# Interface mutations in a minibinder against a Peptidase M15A domain protein

The target is a Peptidase M15A C-terminal domain-containing protein from Bacteroidota, and the sequence shown may be one domain of it. Its site combines loops with parts of several strands and helices.

Target sequence: MYRYGAILCFLCLTSFCFSQAKVEPSKEYLLHLDAAKSHGVTLIKDQKQLNRLISKGSLVKVKQRGYGYRVTDLTHSHPYLVPQANKIVADIAREFVRITGQNFFVVTSLTRTLEDQKRLRKVNSNASVNDSSHNFGAAFDISYVRFNHQLQHNKKLEKHLEDVLQSFVRAGKIFYVKENKIKCFHVIVRQ

Starting minibinder, 64 residues: MSEEKLKLFEKRYKILKKSYGNSKKFPPFEDFKKILKKSGVKKSEEEYIDMYDLFRQFFYSVPK

A model of the two together, with the target as the first chain:
Amino acid sequence: MYRYGAILCFLCLTSFCFSQAKVEPSKEYLLHLDAAKSHGVTLIKDQKQLNRLISKGSLVKVKQRGYGYRVTDLTHSHPYLVPQANKIVADIAREFVRITGQNFFVVTSLTRTLEDQKRLRKVNSNASVNDSSHNFGAAFDISYVRFNHQLQHNKKLEKHLEDVLQSFVRAGKIFYVKENKIKCFHVIVRQ
Amino acid sequence: MSEEKLKLFEKRYKILKKSYGNSKKFPPFEDFKKILKKSGVKKSEEEYIDMYDLFRQFFYSVPK
């Protein structure tokens, strides 16, 4: 797990960078997608299905202002996750505060429906047609350049955040990908 | 989430694309602000940061 987790993170970064250009899913992408699917939520197609999952308690609301984190104004995703993923957001943030003191990071993406992705494709031709780990309520993005209401390069806080994420990888709780173009960690919650 | 917010976001994205054409790199933050200010957008610095992060993610990161 420890060694496999580190190798997986490297391969996933490589695969994610190339997936748009070649449209070939890597083993690591498929592993992350399988982890996202493992929480008992099927592919979320549209708002009607999303609403049903919320009403059944299969997805729960992510707080806009949590201890150690904030959720930005979401346009193409919804502030809902499966219960275990919502807990993991809070646990990552708690550990982040424990290490760094009174700081918070910003969550910039949560659950997306296929309907959301279709709308994105109409506006941005680079949009992928493939299923996303965000489509299953078990993935979220954390900015590594937004801390404490600031957009700035804070290498110390970025490093501490990644150290926390690596500890959750070692514990078998998540996978993550560092997406350097958009300056975020893409986190996938494991069962 | 509101349809109005989504339509406004898409309108502003098209303005940015017109300014940056076929560039493969999203503009720097100061250029982003200049483009939107010229189009009539008036926001606080924090609001521009929120917008910038969101539009940059949209430009690159639609799950691929």

All structures and effects come from comparing computer predictions of the complex, and none is measured. Each design adds a mutation to the baseline, the best design up to that point.

## The binder's two ends

The first design carries L6I in helix 1, and predicted binding stays put. Neither version can be placed reliably on the target, so there are no contacts to interpret. The starting sequence remains the baseline.

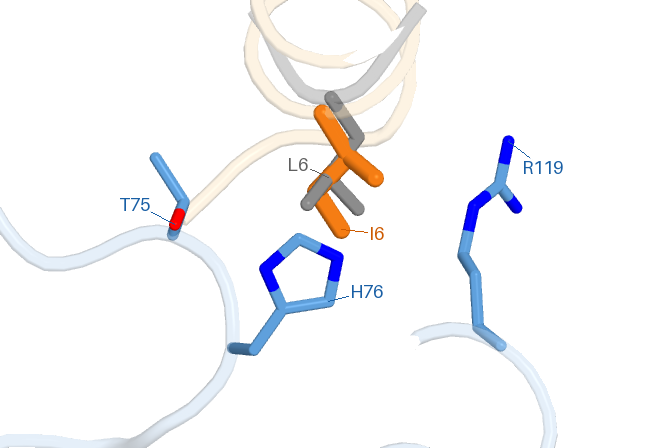
L6I, with the old side chain in gray, the new one in orange, and target Thr75, His76 and Arg119 in blue. Dashes in these pictures mark polar contacts in a single prediction; the text follows the consensus of the predictions, so the two can differ.

In terms of predicted binding, K64R at the C-terminus is an improvement and becomes the baseline. The lysine version has no reliable placement, whereas Arg64 forms a salt bridge with target Glu179, rests against Val177 and His186, and hydrogen-bonds through its backbone to Ser132 and Ser133. Arginine's broad, flat charged group may suit a site that offers both an acid and a packing surface.

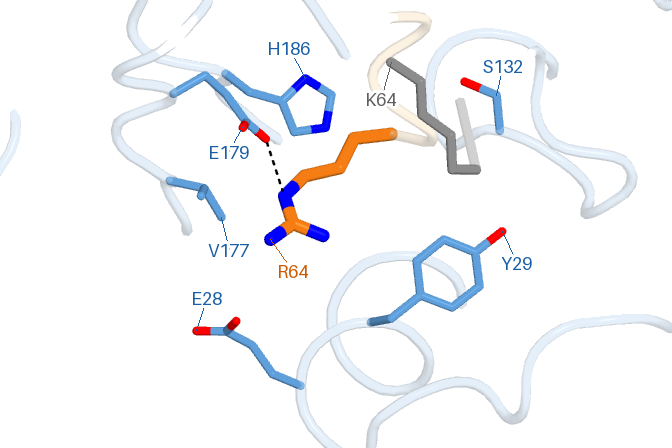
K64R, with the old binder laid onto the new pose, near target Glu28, Tyr29, Ser132, Val177, Glu179 and His186.

M1Y, at the N-terminus, reads as a probable loss in modelled affinity. Tyrosine keeps methionine's contact with target Thr75 and adds a hydrogen bond to Asp116, so the contacts do not explain the decline. Met1 stays.

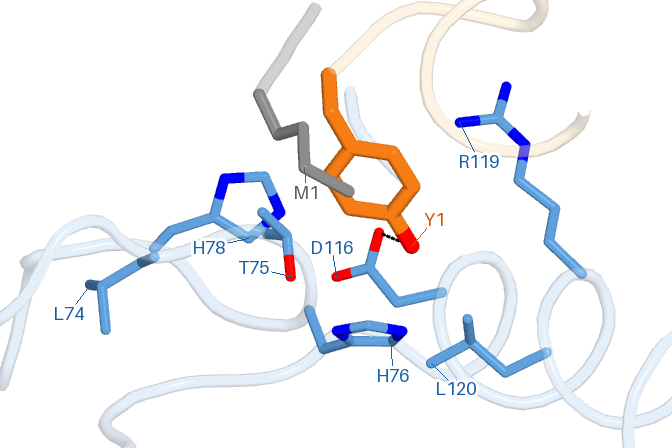
M1Y beside target Leu74, Thr75, His76, His78, Asp116, Arg119 and Leu120.

## Helices 2 and 3 against the target's strands and loops

No effect on affinity is expected from Q57H in helix 3. Histidine still meets target Ile182 but lacks glutamine's hydrogen bond to Thr108, and binder Arg64 loses its backbone bond to target Ser133. These bonds appear dispensable here, but the baseline is unchanged.

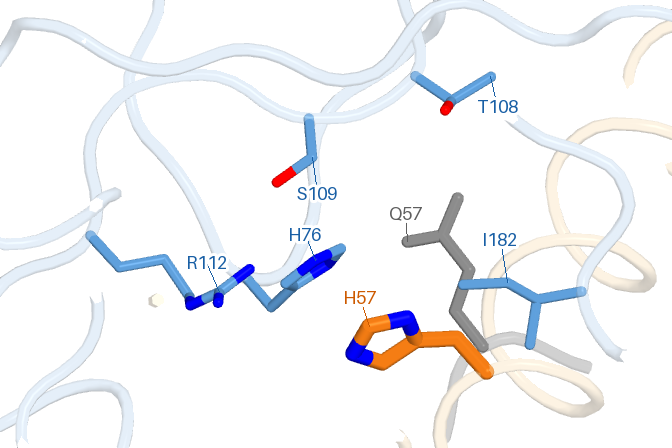
Q57H among target His76, Thr108, Ser109, Arg112 and Ile182.

With I49L in helix 3, predicted binding holds steady. Isoleucine touches target Arg146 and Leu151, while leucine reaches only Leu151. New contacts elsewhere, including binder Asp50 against target Asp73, may offset this. The mutation is not kept.

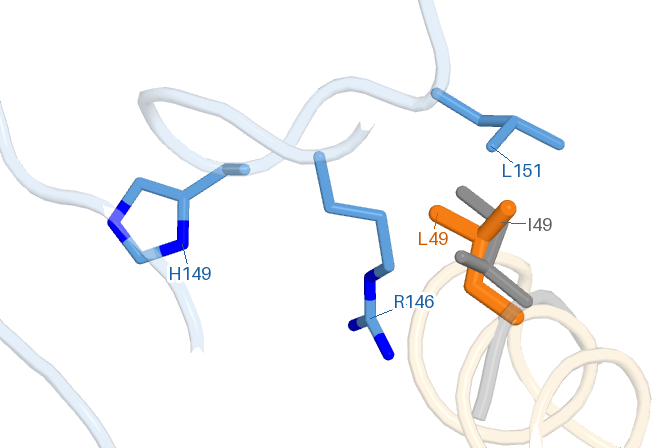
I49L facing target Arg146, His149 and Leu151.

For computed binding, F29R in helix 2 is a step backward from the baseline. Phenylalanine lies against target Leu151, whereas arginine hydrogen-bonds to that residue's backbone. Nonpolar contact seems the better match, although binder Asp50 also loses its hydrogen bond to target Thr72, among other changes. Phe29 is retained.

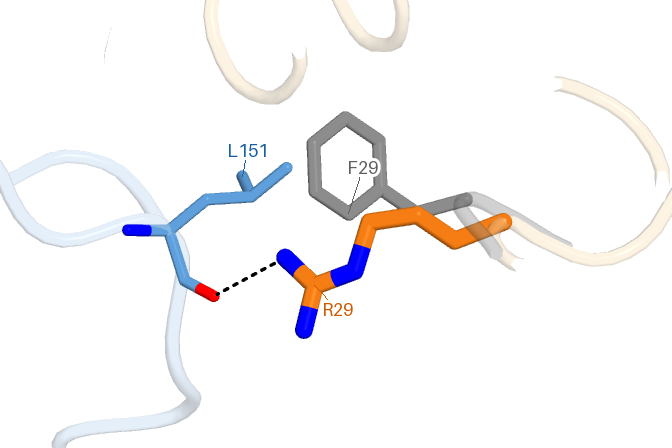
F29R next to target Leu151.

The prediction for I49M is a large gain in affinity, and this design becomes the baseline. Methionine keeps isoleucine's contacts with target Arg146 and Leu151 and extends to His149 and Gln150. Neighbouring binder Asp50 also gains contacts with target Thr72 and Asp73. A flexible, unbranched chain plausibly follows the Arg146–Leu151 loop in a way that branched isoleucine and leucine cannot.

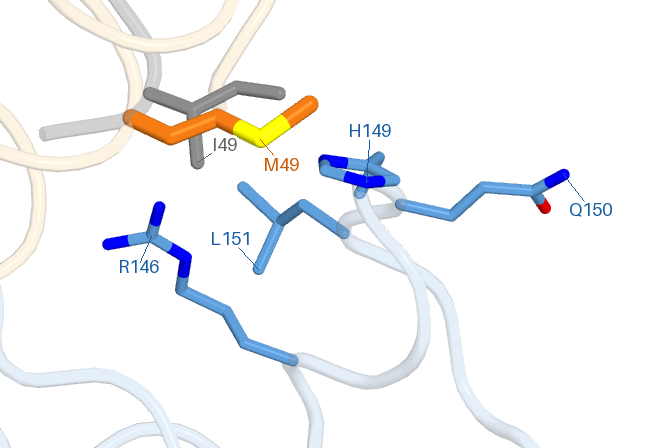
I49M with target Arg146, His149, Gln150 and Leu151.

The expected effect of E46A, in helix 3, is detrimental to affinity. Glutamate hydrogen-bonds to target His149, while alanine only grazes Arg146. Removing that bond, the negative charge near Arg146, or both could account for the decline. Glu46 stays.

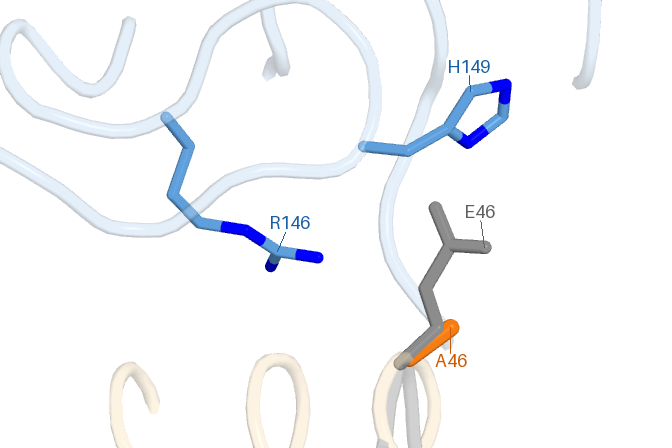
E46A near target Arg146 and His149.

With Y52W in helix 3, predicted binding goes down. Both rings contact target Leu151, but binder Met49 loses target His149, and binder Phe9 and Asp50 also give up contacts. The bulkier ring may disturb the surrounding fit, and it is not adopted.

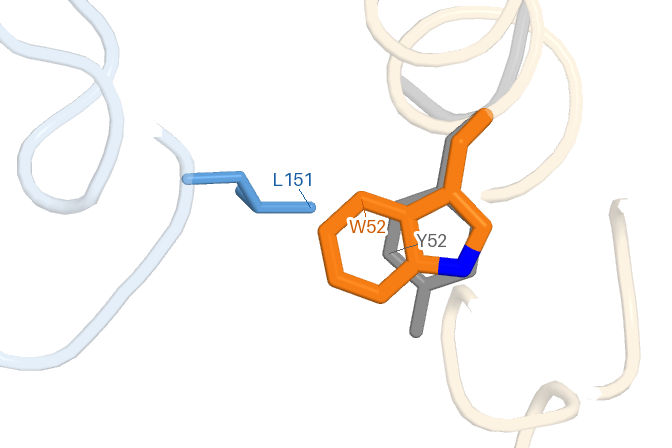
Y52W beside target Leu151.

In modelled binding, E46R is a large step backward and is discarded. Arginine hydrogen-bonds to target His149 as glutamate does, so that bond alone is not enough. Binder Met49 also loses its His149 contact, among other shifts. Together with E46A, this suggests that charge matters near target Arg146: negative fares best, neutral worse and positive far worse.

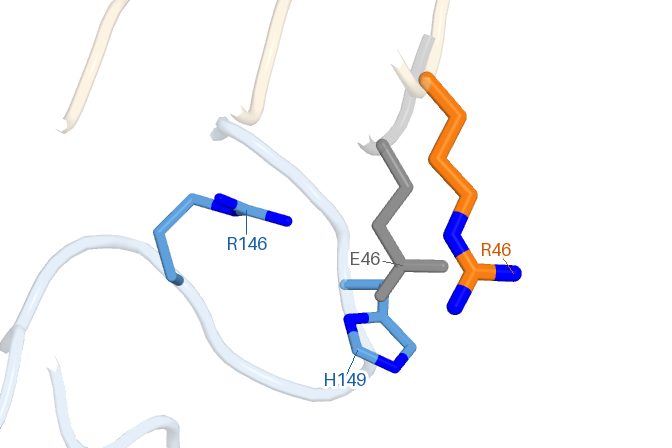
E46R near target Arg146 and His149.

L54Q, in helix 3, is predicted to be a gain in affinity and joins the baseline. Leucine touches only target Thr75. Glutamine lies against Leu74 and Thr75, and hydrogen-bonds to the Thr75 side chain and the backbones of Thr75 and Thr108. Its amide appears to satisfy polar groups that leucine cannot. Other contacts rearrange too, with binder Met49 gaining a backbone hydrogen bond to target Arg146.

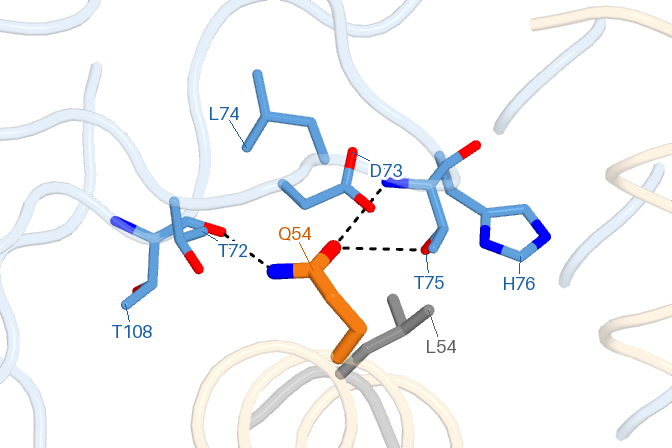
L54Q among target Thr72, Asp73, Leu74, Thr75, His76 and Thr108.

The computed effect of Q54V on affinity is unfavorable. Valine keeps only the contact with target Thr75 and loses all of glutamine's hydrogen bonds. Both nonpolar residues tried here trail glutamine, which supports a preference for hydrogen bonding. Gln54 stays.

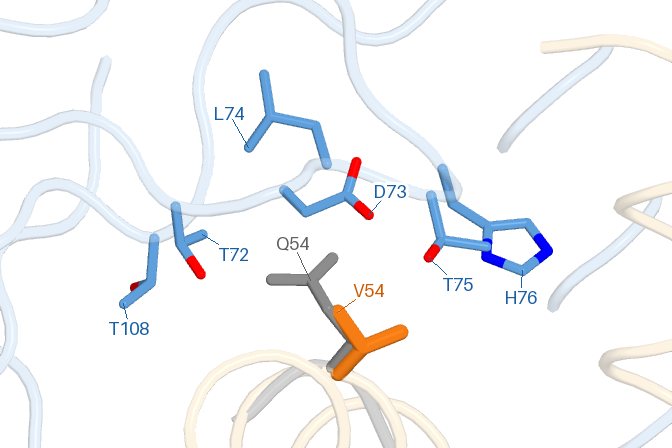
Q54V among target Thr72, Asp73, Leu74, Thr75, His76 and Thr108.

## The target-facing sides of helices 1 and 3

With Y13N in helix 1, predicted binding falls. Tyrosine only brushes target Asn124, and asparagine has no stable target contact. The binder shifts, however, and its Glu3 loses a salt bridge to target Arg119 as other contacts come and go. Tyr13, which is kept, may help hold the binder's shape or orientation.

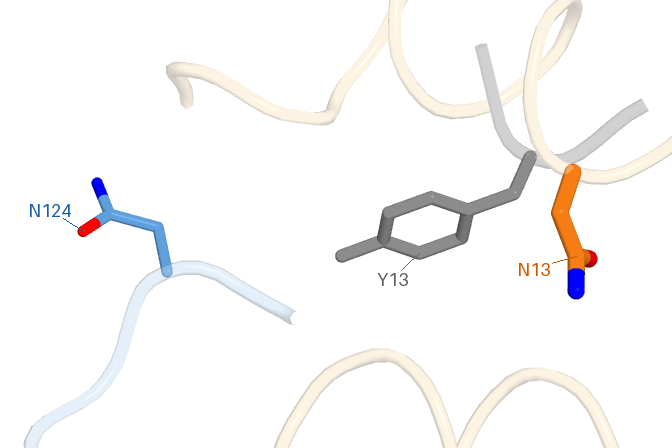
Y13N near target Asn124.

In predicted binding, K5N in helix 1 is neither a gain nor a loss. Lysine's salt bridge to target Asp73 disappears, and asparagine finds no lasting partner, suggesting that this charge pair contributes little. The baseline keeps Lys5.

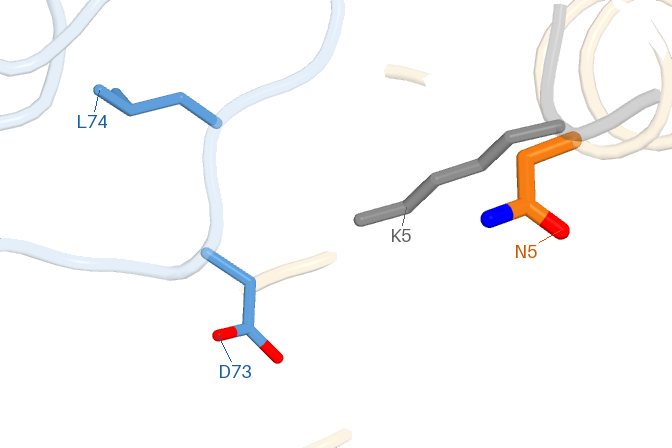
K5N beside target Asp73 and Leu74.

Y60M, at the end of helix 3, probably costs affinity according to the prediction. Both side chains sit against target Lys181 and Ile182, and the contact lost is elsewhere, between binder Glu46 and target His149. The contacts give no clear explanation, though a ring may offer a better packing surface. Tyr60 remains.

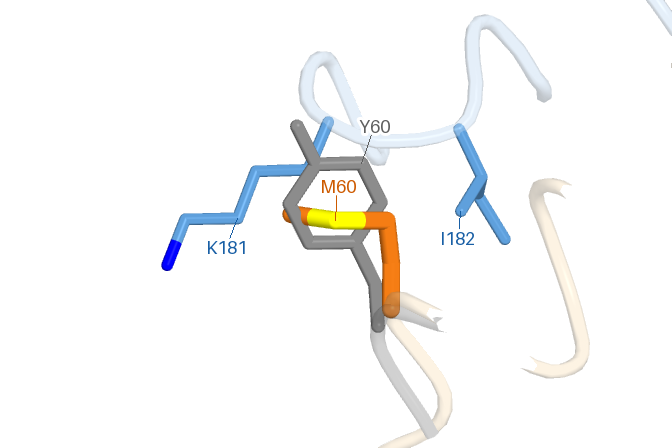
Y60M facing target Lys181 and Ile182.

D50N in helix 3 has no expected effect on affinity and is not carried forward. Aspartate's salt bridge with target Arg146 becomes a hydrogen bond, and asparagine also bonds to Thr72 and Asp73, while binder Lys5 loses its salt bridge. Hydrogen bonding apparently can stand in for charge here.

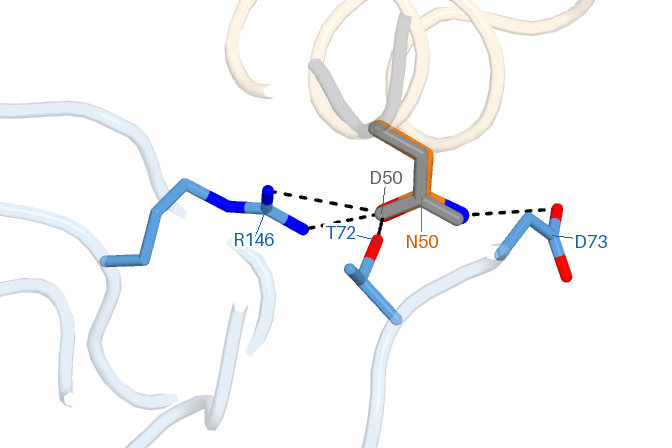
D50N with target Thr72, Asp73 and Arg146.

With E10R in helix 1, predicted binding stays about level. Glutamate pairs with target Arg119 and touches Val123, whereas arginine makes only glancing contact with Arg119. Either the salt bridge matters little or new hydrogen bonds from binder Asp50 and Gln54 compensate. Glu10 is retained.

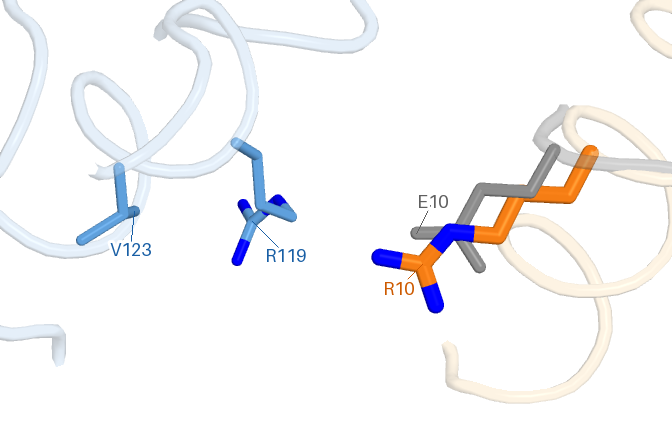
E10R near target Arg119 and Val123.

For computed binding, F9Y in helix 1 is a step down from the baseline. Phenylalanine contacts target Thr75 and His76, while tyrosine keeps only Thr75. The added hydroxyl may move the ring away from His76. Phe9 stays.

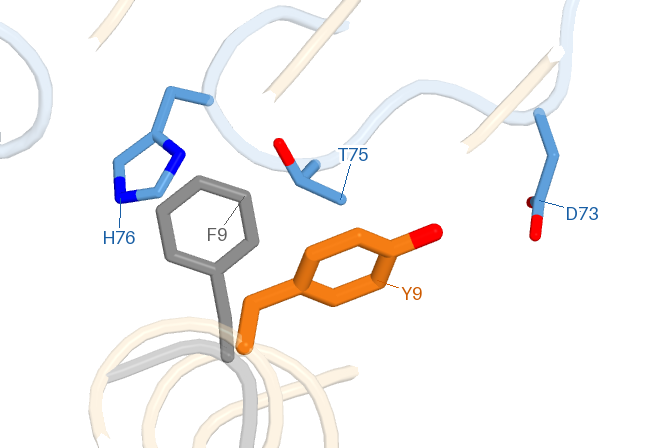
F9Y beside target Asp73, Thr75 and His76.

## The whole interface

The best design combines I49M, L54Q and K64R. It has a confidently modelled interface and is predicted to bind far better than the start.

Final sequence: MSEEKLKLFEKRYKILKKSYGNSKKFPPFEDFKKILKKSGVKKSEEEYMDMYDQFRQFFYSVPR

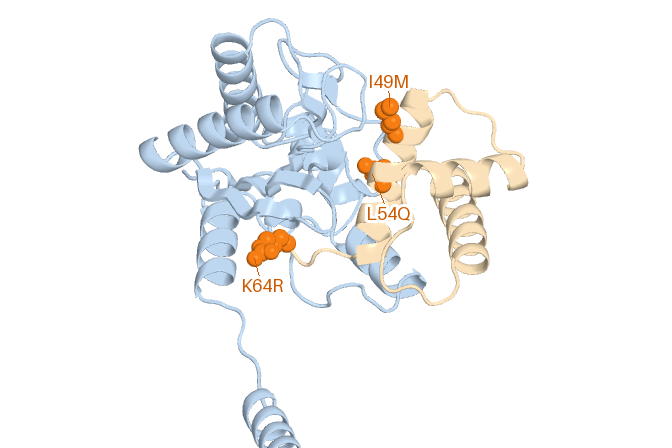
The final complex, with the target in pale blue, the binder in pale orange, and the side chains changed by I49M, L54Q and K64R as orange spheres.

The predictions favor a binder anchored through helix 3 and its C-terminal tail. Position 49 does best with flexible methionine along the target's Arg146–Leu151 loop, position 54 with an amide that reaches the backbones of target Thr75 and Thr108, and position 64 with arginine beside target Glu179. They also favor an acid at binder position 46 and keeping the binder's Met1, Phe9, Tyr13, Phe29, Tyr52 and Tyr60.

Binder positions 5, 10, 50 and 57 tolerate the substitutions tried, even when a salt bridge or hydrogen bond is lost. The predictions weigh against a nonpolar residue at 54, a larger aromatic side chain at 9 or 52, removal of the ring at 13, 29 or 60, and above all a positive charge at 46.